Reshaping a minibinder for a Pseudomonas phage tail assembly chaperone

The target, a Pseudomonas phage tail assembly chaperone or a domain of it: MNSFARAQARWDNMQPDDDSGHEEAARVWIENTAENLMRGCDLVIRRRFSSPIVVEYSAYLNAVQLHLNQRQIDGEDNEDFFAQLVIAAITGGPVKTFGEALLGEGETSMGKLFDIAVALVEPHAEAGLQAEAEDAEL

The starting binder, an 81-residue miniprotein: MTKDDKIKVLKRVGKNVYDDIKEYLESSDDLSDEQKKKLLEILKKMSAIKNDDDDDDEDLIKIFDELMREAIEFIVKKQAR

Folding the sequences together gives this model.
């Protein structure tokens, strides 16, 4: 079960109504927001009567770095891929291949970088949807 | 991650990265001057780790973090389109 499906199941269990439209809106919000974060956009959620929620791009980069550091502690082969990644980046080689080897497999075909972004934004989906609804009233 | 864990990773990875880049630079005939310059700059940063007999692990951590962050930005930019 991927992290997105797990988040979806958690919301169903915590919200006793059967609102498939809300579930779809949350899924779309999470996917769009994760992709924007991956592109370098900070997440800023501004709601009435609440402090802003901010997930900075630097927090995303830190999460990726923590993931890679943990994999290097746990695994024997990751340092070889790191050198190869650096060389590939400078020489025009297969950066994507070595990056994927370092990151490990994602839960879906969207990859590990997406999983990490989803994990950072998914706790804020309710606040994000509320902010969009409030903006639509203006 | 604890400081001791990060130092262990840095010593292992830093030595391997330095040796691999140095071997590639010495064995490759097809590098442009710009590519050679970039690889030499990385080796120069990493050589501070290798040639520093002082136990100043804070400099080692800083150099590794900078290199890792640069590599992460390459990975992220190549996958975000």
């Amino acid at each position: 079960m991927n992290s997105f499906a797990r988040a979806q199941a958690r919301w169903d269990n915590m919200q006793p109504d059967d609102d498939s439209g809300h579930e779809e809106a949350a899924r779309v919000w999470i996917e769009n927001t994760a992709e924007n974060l991956m592109r370098g956009c900070d997440l800023v959620i501004r709601r009435r009567f609440s402090s802003p929620i901010v997930v900075e791009y630097s927090a995303y980069l830190n999460a990726v770095q923590l993931h890679l550091n943990q994999r290097q502690i746990d695994g024997e082969d990751n340092e070889d891929f790191f050198a190869q990644l650096v060389i590939a980046a400078i020489t025009g080689g297969p950066v994507k291949t070595f990056g994927e080897a370092l990151l490990g497999e994602g839960e879906t075909s969207m990859g590990k970088l997406f999983d990490i972004a989803v994990a950072l934004v998914e706790p804020h989906a309710e606040a994000g949807l509320q902010a969009e609804a409030e903006d639509a009233e203006l | 991650m604890t400081k001791d864990d990060k130092i262990k990773v840095l010593k292992r990875v830093g030595k391997n990265v330095y040796d691999d880049i140095k071997e590639y630079l010495e064995s490759s005939d097809d590098l442009s001057d710009e590519q050679k310059k970039k690889l030499l700059e990385i080796l120069k940063k990493m050589s501070a780790i290798k040639n520093d007999d002082d136990d100043d692990d804070e400099d080692l951590i800083k150099i590794f973090d900078e290199l890792m962050r640069e590599a992460i930005e390459f990975i992220v930019k190549k996958q975000a389109r």

The site is mostly helical. It offers hydrophobic target residues such as Leu61, Phe82, Leu85, Val86 and Ile90, alongside polar ones such as Gln65, Gln72 and Glu79. The binder meets it with all three helices. Every structure and binding outcome here is computed, not measured. Each variant is made from the running best, initially the starting binder, and compared with it.

Does mutating binder Gln35 to Met make binding tighter, looser or the same?

Prediction: About the same. Gln35, in the second helix, rests against target Ile90 and hydrogen bonds to its backbone. Met gives up that bond but touches both Ile90 and Thr91, apparently an even trade. The mutation is not kept.

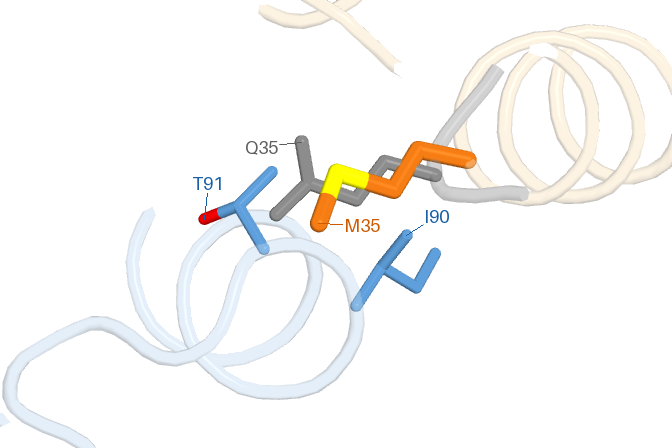
Gln35 to Met beside target Ile90 and Thr91, with the old side chain gray, the new one orange and target residues blue. The close-ups each come from a single predicted structure, whose polar contacts are dashed; the text counts only contacts that most of the models share.

Does Ile75 to Val compromise recognition of the target?

Prediction: No, recognition is essentially unaffected. In the third helix, Ile75 lies against target Leu85 and Gly99. The shorter Val keeps both and adds Val95, so either branched hydrophobic side chain seems to serve. Ile stays.

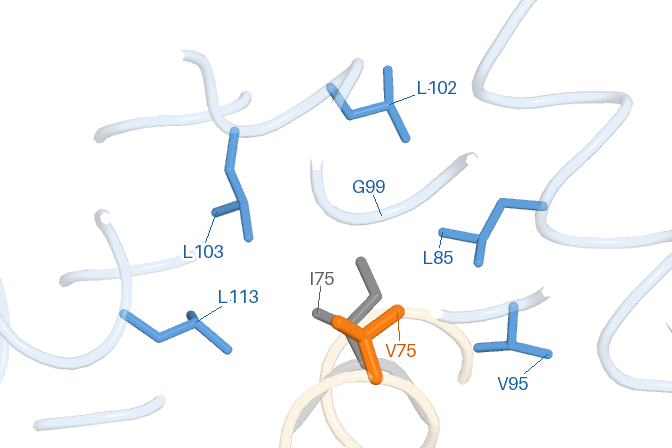
Ile75 to Val among target Leu85, Val95 and Gly99.

Is it true that Lys38 to Leu with Gln79 to Met would leave binding unaffected?

Prediction: No, binding would rise. Leu38 meets target Ile90 as Lys did, but without a charge. At the end of the third helix, Gln79 contacts only target Leu113, whereas Met also reaches Lys96, Gly99, Glu100 and Leu103. Better nonpolar packing is a plausible cause, though neither mutation is tested alone. This variant becomes the running best.

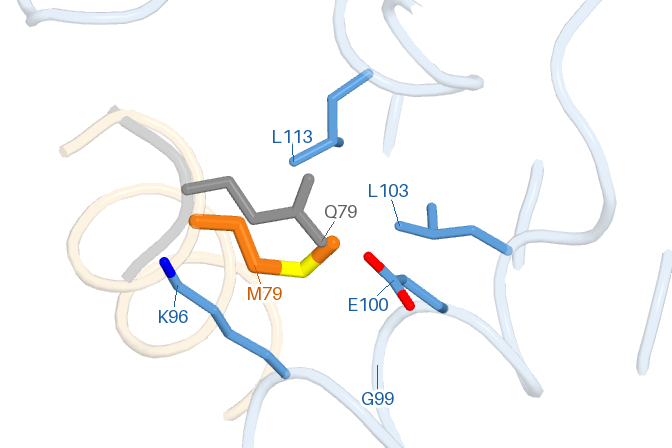
Gln79 to Met with target Lys96, Gly99, Glu100, Leu103 and Leu113.

Do Val9 to Arg and Leu38 to Ile together strengthen binding?

Prediction: No, binding stays about the same. In the first helix, Arg9 keeps Val's contact with target Ile73 and adds a hydrogen bond to its backbone. Ile38 takes Leu's place against target Ile90. The extra bond brings no evident net gain, and neither mutation is kept.

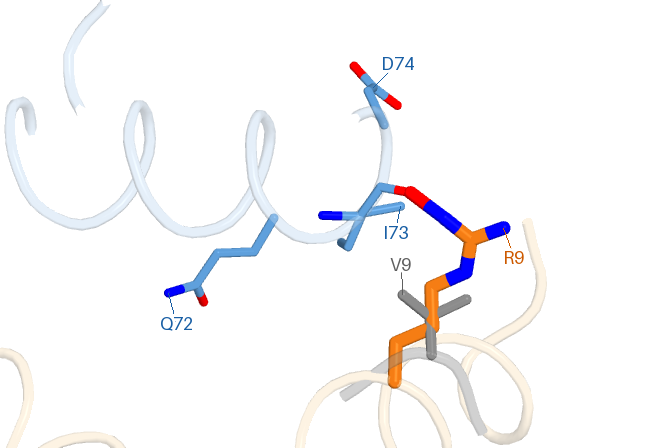
Val9 to Arg near target Gln72, Ile73 and Asp74.

Does pairing Leu31 to Ser with Glu73 to Pro favor or disfavor binding?

Prediction: It disfavors binding. Leu31, in a loop, only grazes target Thr91, and Ser makes no lasting contact. Pro73 still touches target Leu61, but binder Arg69 loses both Leu61 and its hydrogen bond to target Asn62. Proline lacks the backbone NH a helix needs and may distort this stretch, although Ser31 could contribute too. Both are dropped.

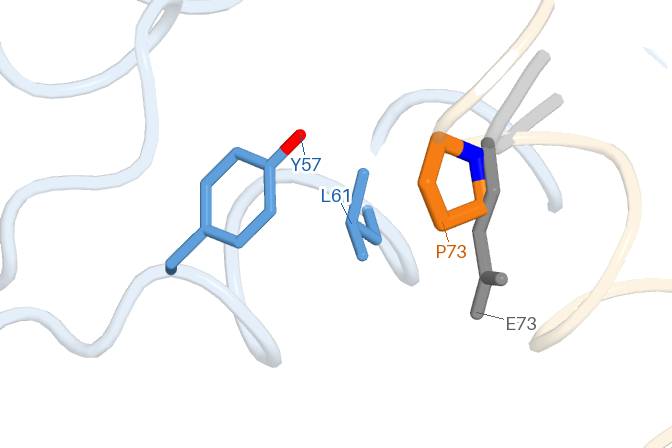
Glu73 to Pro beside target Tyr57 and Leu61.

What happens to binding with Leu38 to Val and Asp65 to Asn?

Prediction: It stays put. Val38 still reaches target Ile90. In the third helix, Asn65 repeats Asp's hydrogen bonds to target Gln65 and Asn69, suggesting that they do not need a negative charge. The running best is unchanged.

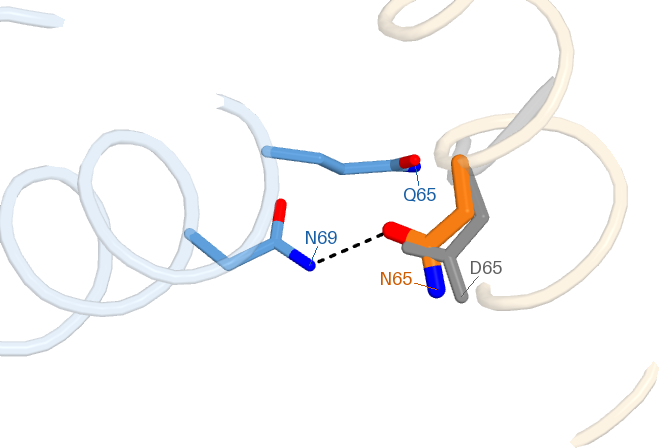
Asp65 to Asn with target Gln65 and Asn69.

What is the verdict on Leu67 to Phe: tighter, looser or the same?

Prediction: Tighter. From the third helix, Leu67 contacts target Phe82, while the larger ring spans Phe82 and Val86 and probably fills this hydrophobic patch better. The first helix adjusts too: binder Val13 gains Phe82 and Arg12 bonds to the backbone of target Gln72, though a few other contacts lapse. Phe67 is carried forward.

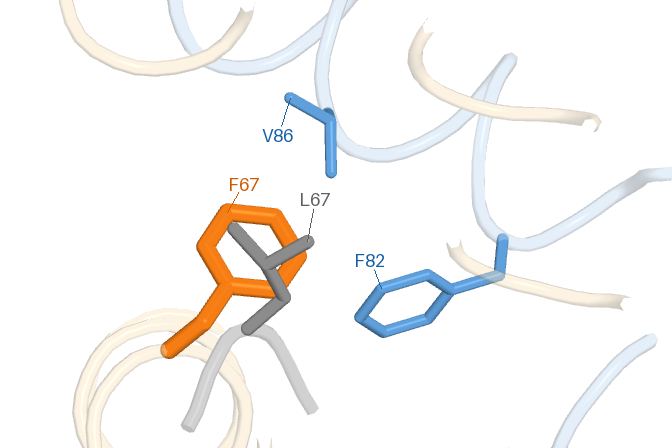
Leu67 to Phe against target Phe82 and Val86.

Is recognition compromised by Phe74 to Leu?

Prediction: No, it is about the same. Phe74, in the third helix, covers target Ala89 and Val95, and Leu retains only Ala89. Elsewhere, binder Arg12 gains a salt bridge with target Glu79, which may offset the smaller footprint. Phe74 stays.

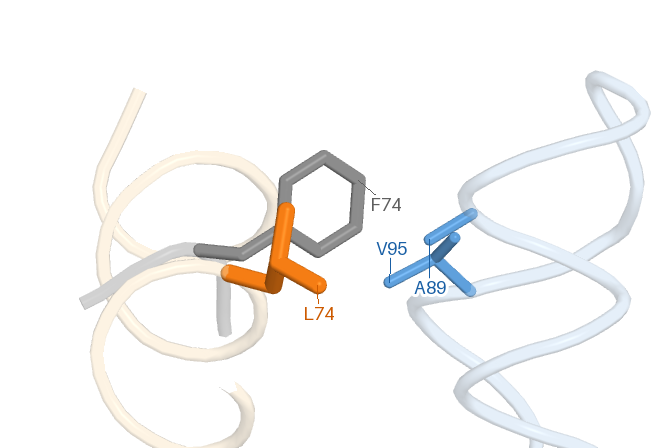
Phe74 to Leu near target Ala89 and Val95.

Would Lys6 to Tyr with Ile72 to Thr leave binding unaffected?

Prediction: No, binding would rise. Lys6, in the first helix, has no regular partner, and Tyr just brushes target Asn69. In the third helix, Thr72 keeps Ile's contacts with target Val64 and Gln65 and exchanges Leu68 for Leu61. These modest shifts do not clearly explain the gain. Both mutations join the running best.

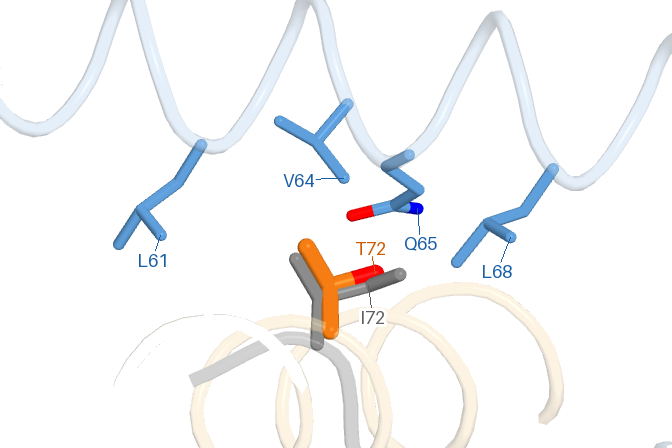
Ile72 to Thr among target Leu61, Val64, Gln65 and Leu68.

Does Asn16 to Ala strengthen binding?

Prediction: Yes, it does. Asn16 only skims target Glu79, Asp80 and Ala83, whereas Ala settles against Glu79. Further up the same helix, binder Asp5 and Tyr6 gain contacts with target Ile73 and Asn69, respectively. Alanine is small and favors helices, so it may help the first helix seat itself. It is kept.

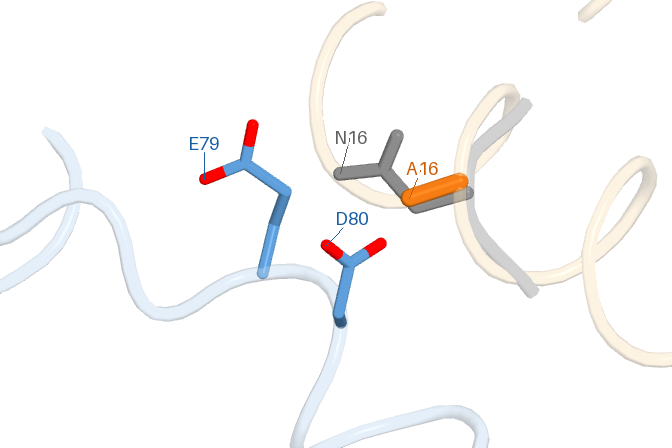
Asn16 to Ala beside target Glu79 and Asp80.

Is binding favored or disfavored by Asp57 to Thr with Ala71 to Ile?

Prediction: It is favored. Position 57 makes no consistent target contact with either side chain. Ala71, in the third helix, hardly reaches target Leu85, while Ile presses against Leu85 and Phe82. Filling that space is the more visible explanation, but an indirect effect of Thr57 cannot be excluded. The pair is carried forward.

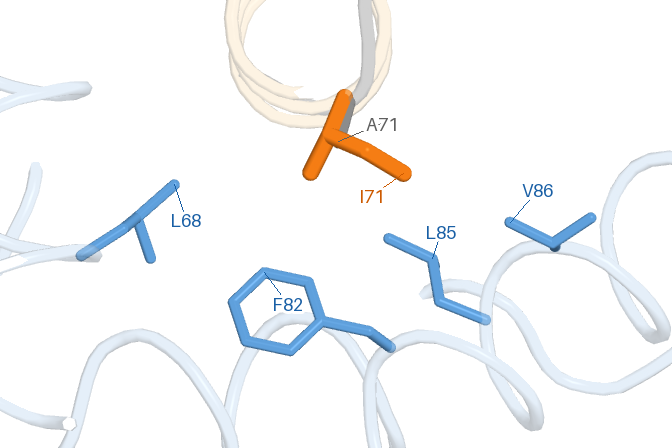
Ala71 to Ile among target Leu68, Phe82, Leu85 and Val86.

Suppose Val13 is mutated to Gly. What happens to binding?

Prediction: It decreases sharply. Val13 sits against target Gln72 and Phe82. Gly loses Phe82 and scarcely meets Gln72, and binder Met1 and Tyr6 also shed contacts. Removing the side chain probably leaves a hydrophobic gap and may loosen the first helix. Val stays.

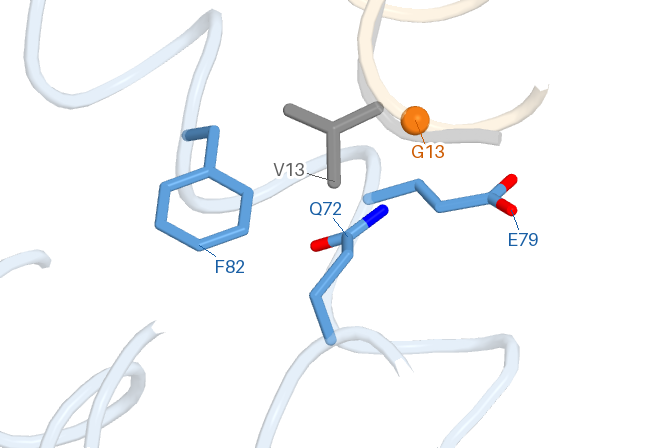
Val13 to Gly with target Gln72, Glu79 and Phe82.

With Val13 to Gln, is binding tighter, looser or the same?

Prediction: Much looser. Gln keeps target Gln72 and Phe82, adds Glu79 and even hydrogen bonds to Gln72, although binder Gln35 loses its bond to target Ile90. The local contacts alone do not explain the drop. A longer, polar side chain may be a poor substitute for compact Val beside an aromatic ring. It is not kept.

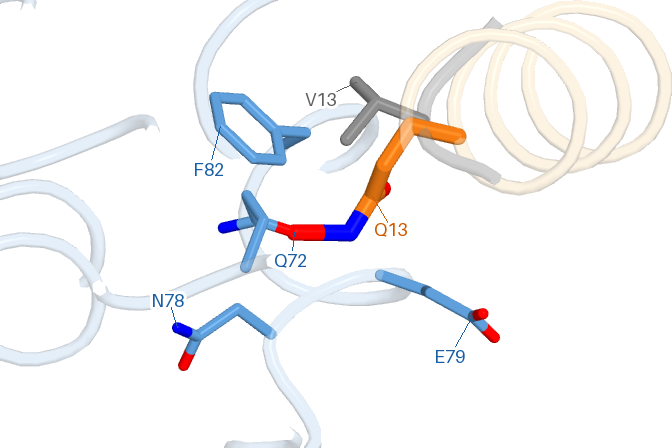
Val13 to Gln near target Gln72, Asn78, Glu79 and Phe82.

Do Tyr24 to Glu and Phe67 to Trp compromise recognition?

Prediction: Yes, severely. In the first helix, Tyr24 lies on target Ile87, which Glu leaves for Thr91. Trp67 retains target Phe82 and Val86, but binder Gln35 no longer rests on target Ile90. Uncovering Ile87, crowding by the larger ring, or both could be responsible. Neither mutation is kept.

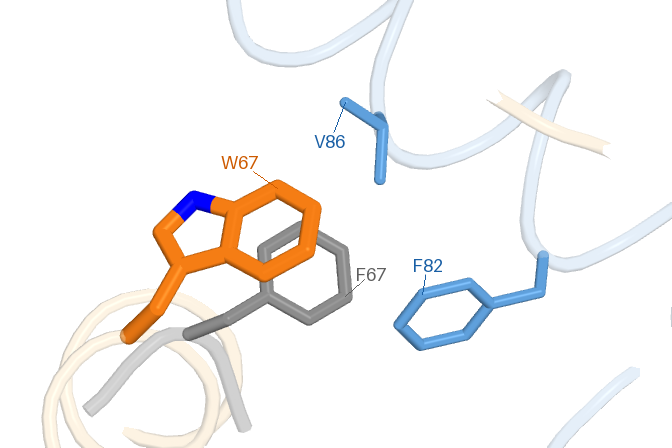
Phe67 to Trp against target Phe82 and Val86.

Is it true that binding would be unaffected by Asp20 to Ser with Met79 to Tyr?

Prediction: No, binding would drop. Ser20 removes a negative charge close to target Asp80 but has only a faint version of Asp's contact with Ala83. Tyr79 hydrogen bonds to the backbone of target Lys96 and Glu100 and touches Leu113, while losing Met's contact with Leu103. The lost packing may outweigh the apparent polar gains. The running best stands.

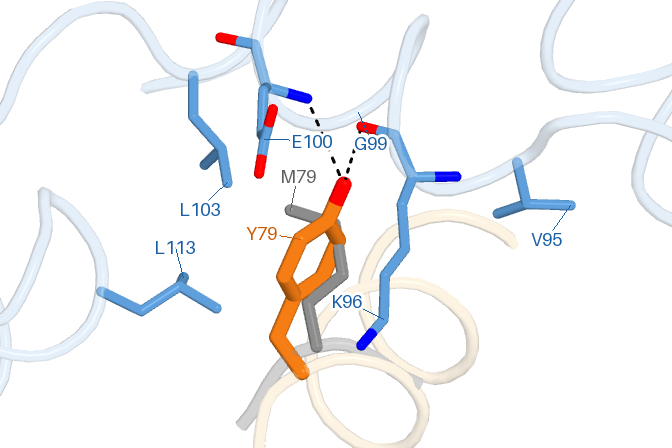
Met79 to Tyr among target Lys96, Gly99, Glu100, Leu103 and Leu113.

Is binding strengthened by Val13 to Glu?

Prediction: No, it gets far weaker. Glu makes only glancing contact with Val's partners, target Gln72 and Phe82, and binder Arg12 and Ala16 stop packing against target Glu79. An acid near Glu79 may be repelled, but since Gly and Gln also fare badly, the shared cause is more likely the loss of a snug hydrophobic side chain. Val13 remains.

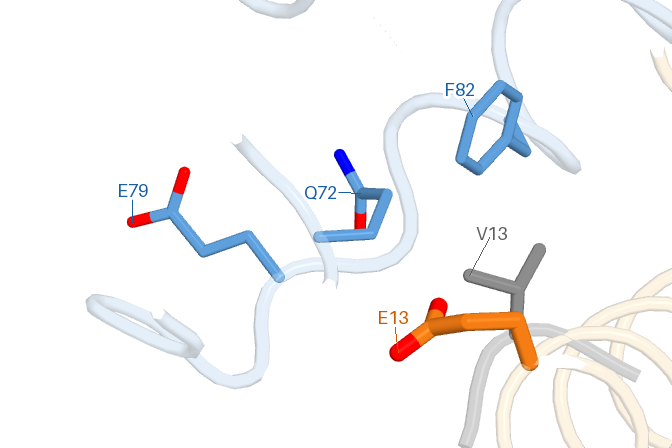
Val13 to Glu with target Gln72, Glu79 and Phe82.

Do Thr72 to Leu and Phe74 to Trp favor or disfavor binding?

Prediction: They strongly disfavor it. Leu72 keeps Thr's partners, target Leu61, Val64 and Gln65. Trp74 keeps target Ala89 but trades Leu85 and Val95 for Ile90, and several first-helix contacts disappear. Extra bulk may displace the binder, though the effect cannot be assigned to either mutation. Both are dropped.

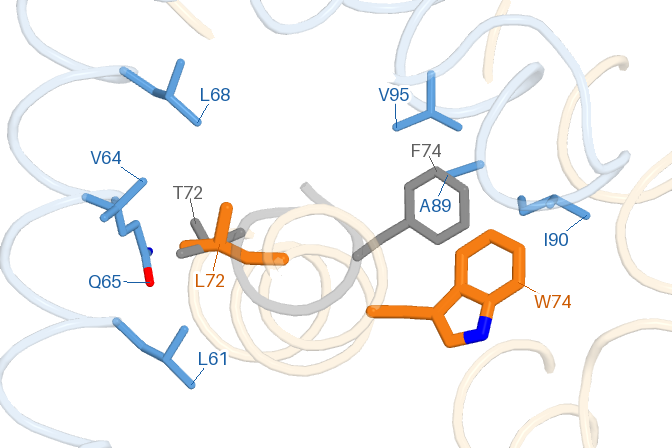
Thr72 to Leu and Phe74 to Trp with target Leu61, Val64, Gln65, Ala89, Ile90 and Val95.

What becomes of binding with Leu31 to Ile and Asp65 to Asn?

Prediction: It stays about level. Ile31, like Leu, is only marginally in touch with target Thr91. This time Asn65 loses Asp's hydrogen bond to target Gln65, which suggests that the bond contributes little. The running best is unchanged.

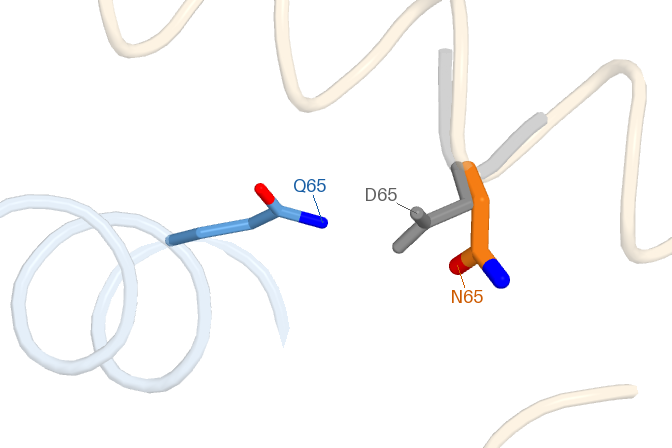
Asp65 to Asn beside target Gln65.

What is the verdict on Phe67 to His with Arg69 to Val: tighter, looser or the same?

Prediction: Far looser. The smaller, more polar His67 lets go of target Phe82 and Val86. Val69 cannot make Arg's hydrogen bonds to target Asn62 and Gln65, and binder Ile71 also loses target Leu85. The third helix thus gives up both hydrophobic and polar contacts, and either loss could matter. Neither mutation is kept.

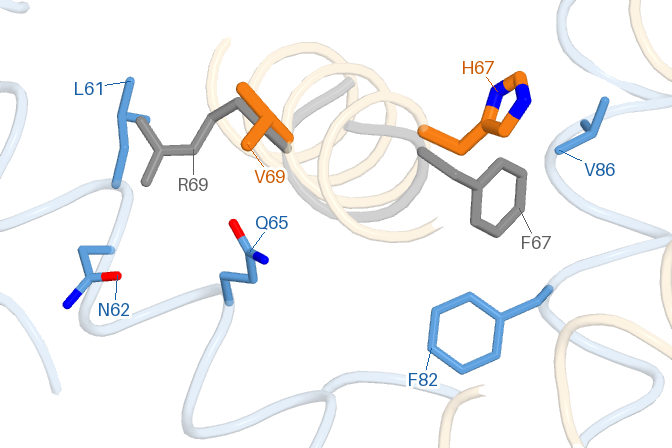
Phe67 to His and Arg69 to Val with target Leu61, Asn62, Gln65, Phe82 and Val86.

The overall best carries Lys6 to Tyr, Asn16 to Ala, Lys38 to Leu, Asp57 to Thr, Leu67 to Phe, Ala71 to Ile, Ile72 to Thr and Gln79 to Met. It is predicted to bind far better than the starting binder, with a confidently modelled interface.

Its sequence: MTKDDYIKVLKRVGKAVYDDIKEYLESSDDLSDEQKKLLLEILKKMSAIKNDDDDDTEDLIKIFDEFMREITEFIVKKMAR

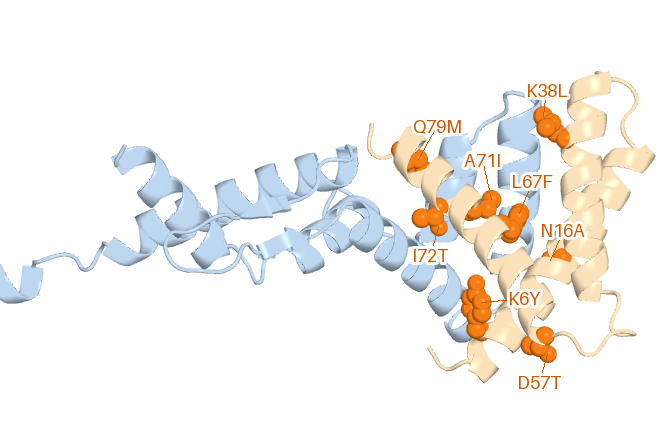
The final complex, with the target pale blue, the binder pale orange and side chains that differ from the start as orange spheres.

What, then, does this target want from a binder?

The predictions favor well-fitted hydrophobic side chains around target Phe82, Leu85 and Val86. The clearest cases are binder Val13 and Phe67, along with a small Ala16 beside target Glu79. Ile71 and Met79 extend the nonpolar packing, and Thr72 faces target Leu61 and Val64, though each is supported only as part of a pair. Leu, Ile or Val appears acceptable at binder position 38, Phe or Leu at 74, and Ile or Val at 75. Tyr24 over target Ile87 and Arg69 bonded to target Asn62 and Gln65 are prudent to retain.

The predictions argue most directly against Gly, Gln or Glu at binder position 13. Paired mutations also counsel caution with Trp or His at 67, Leu at 72, Pro at 73, Trp at 74 and Tyr at 79. New hydrogen bonds from positions 9, 13 and 79 come with no predicted gain, so close nonpolar fit looks the better guide at this site.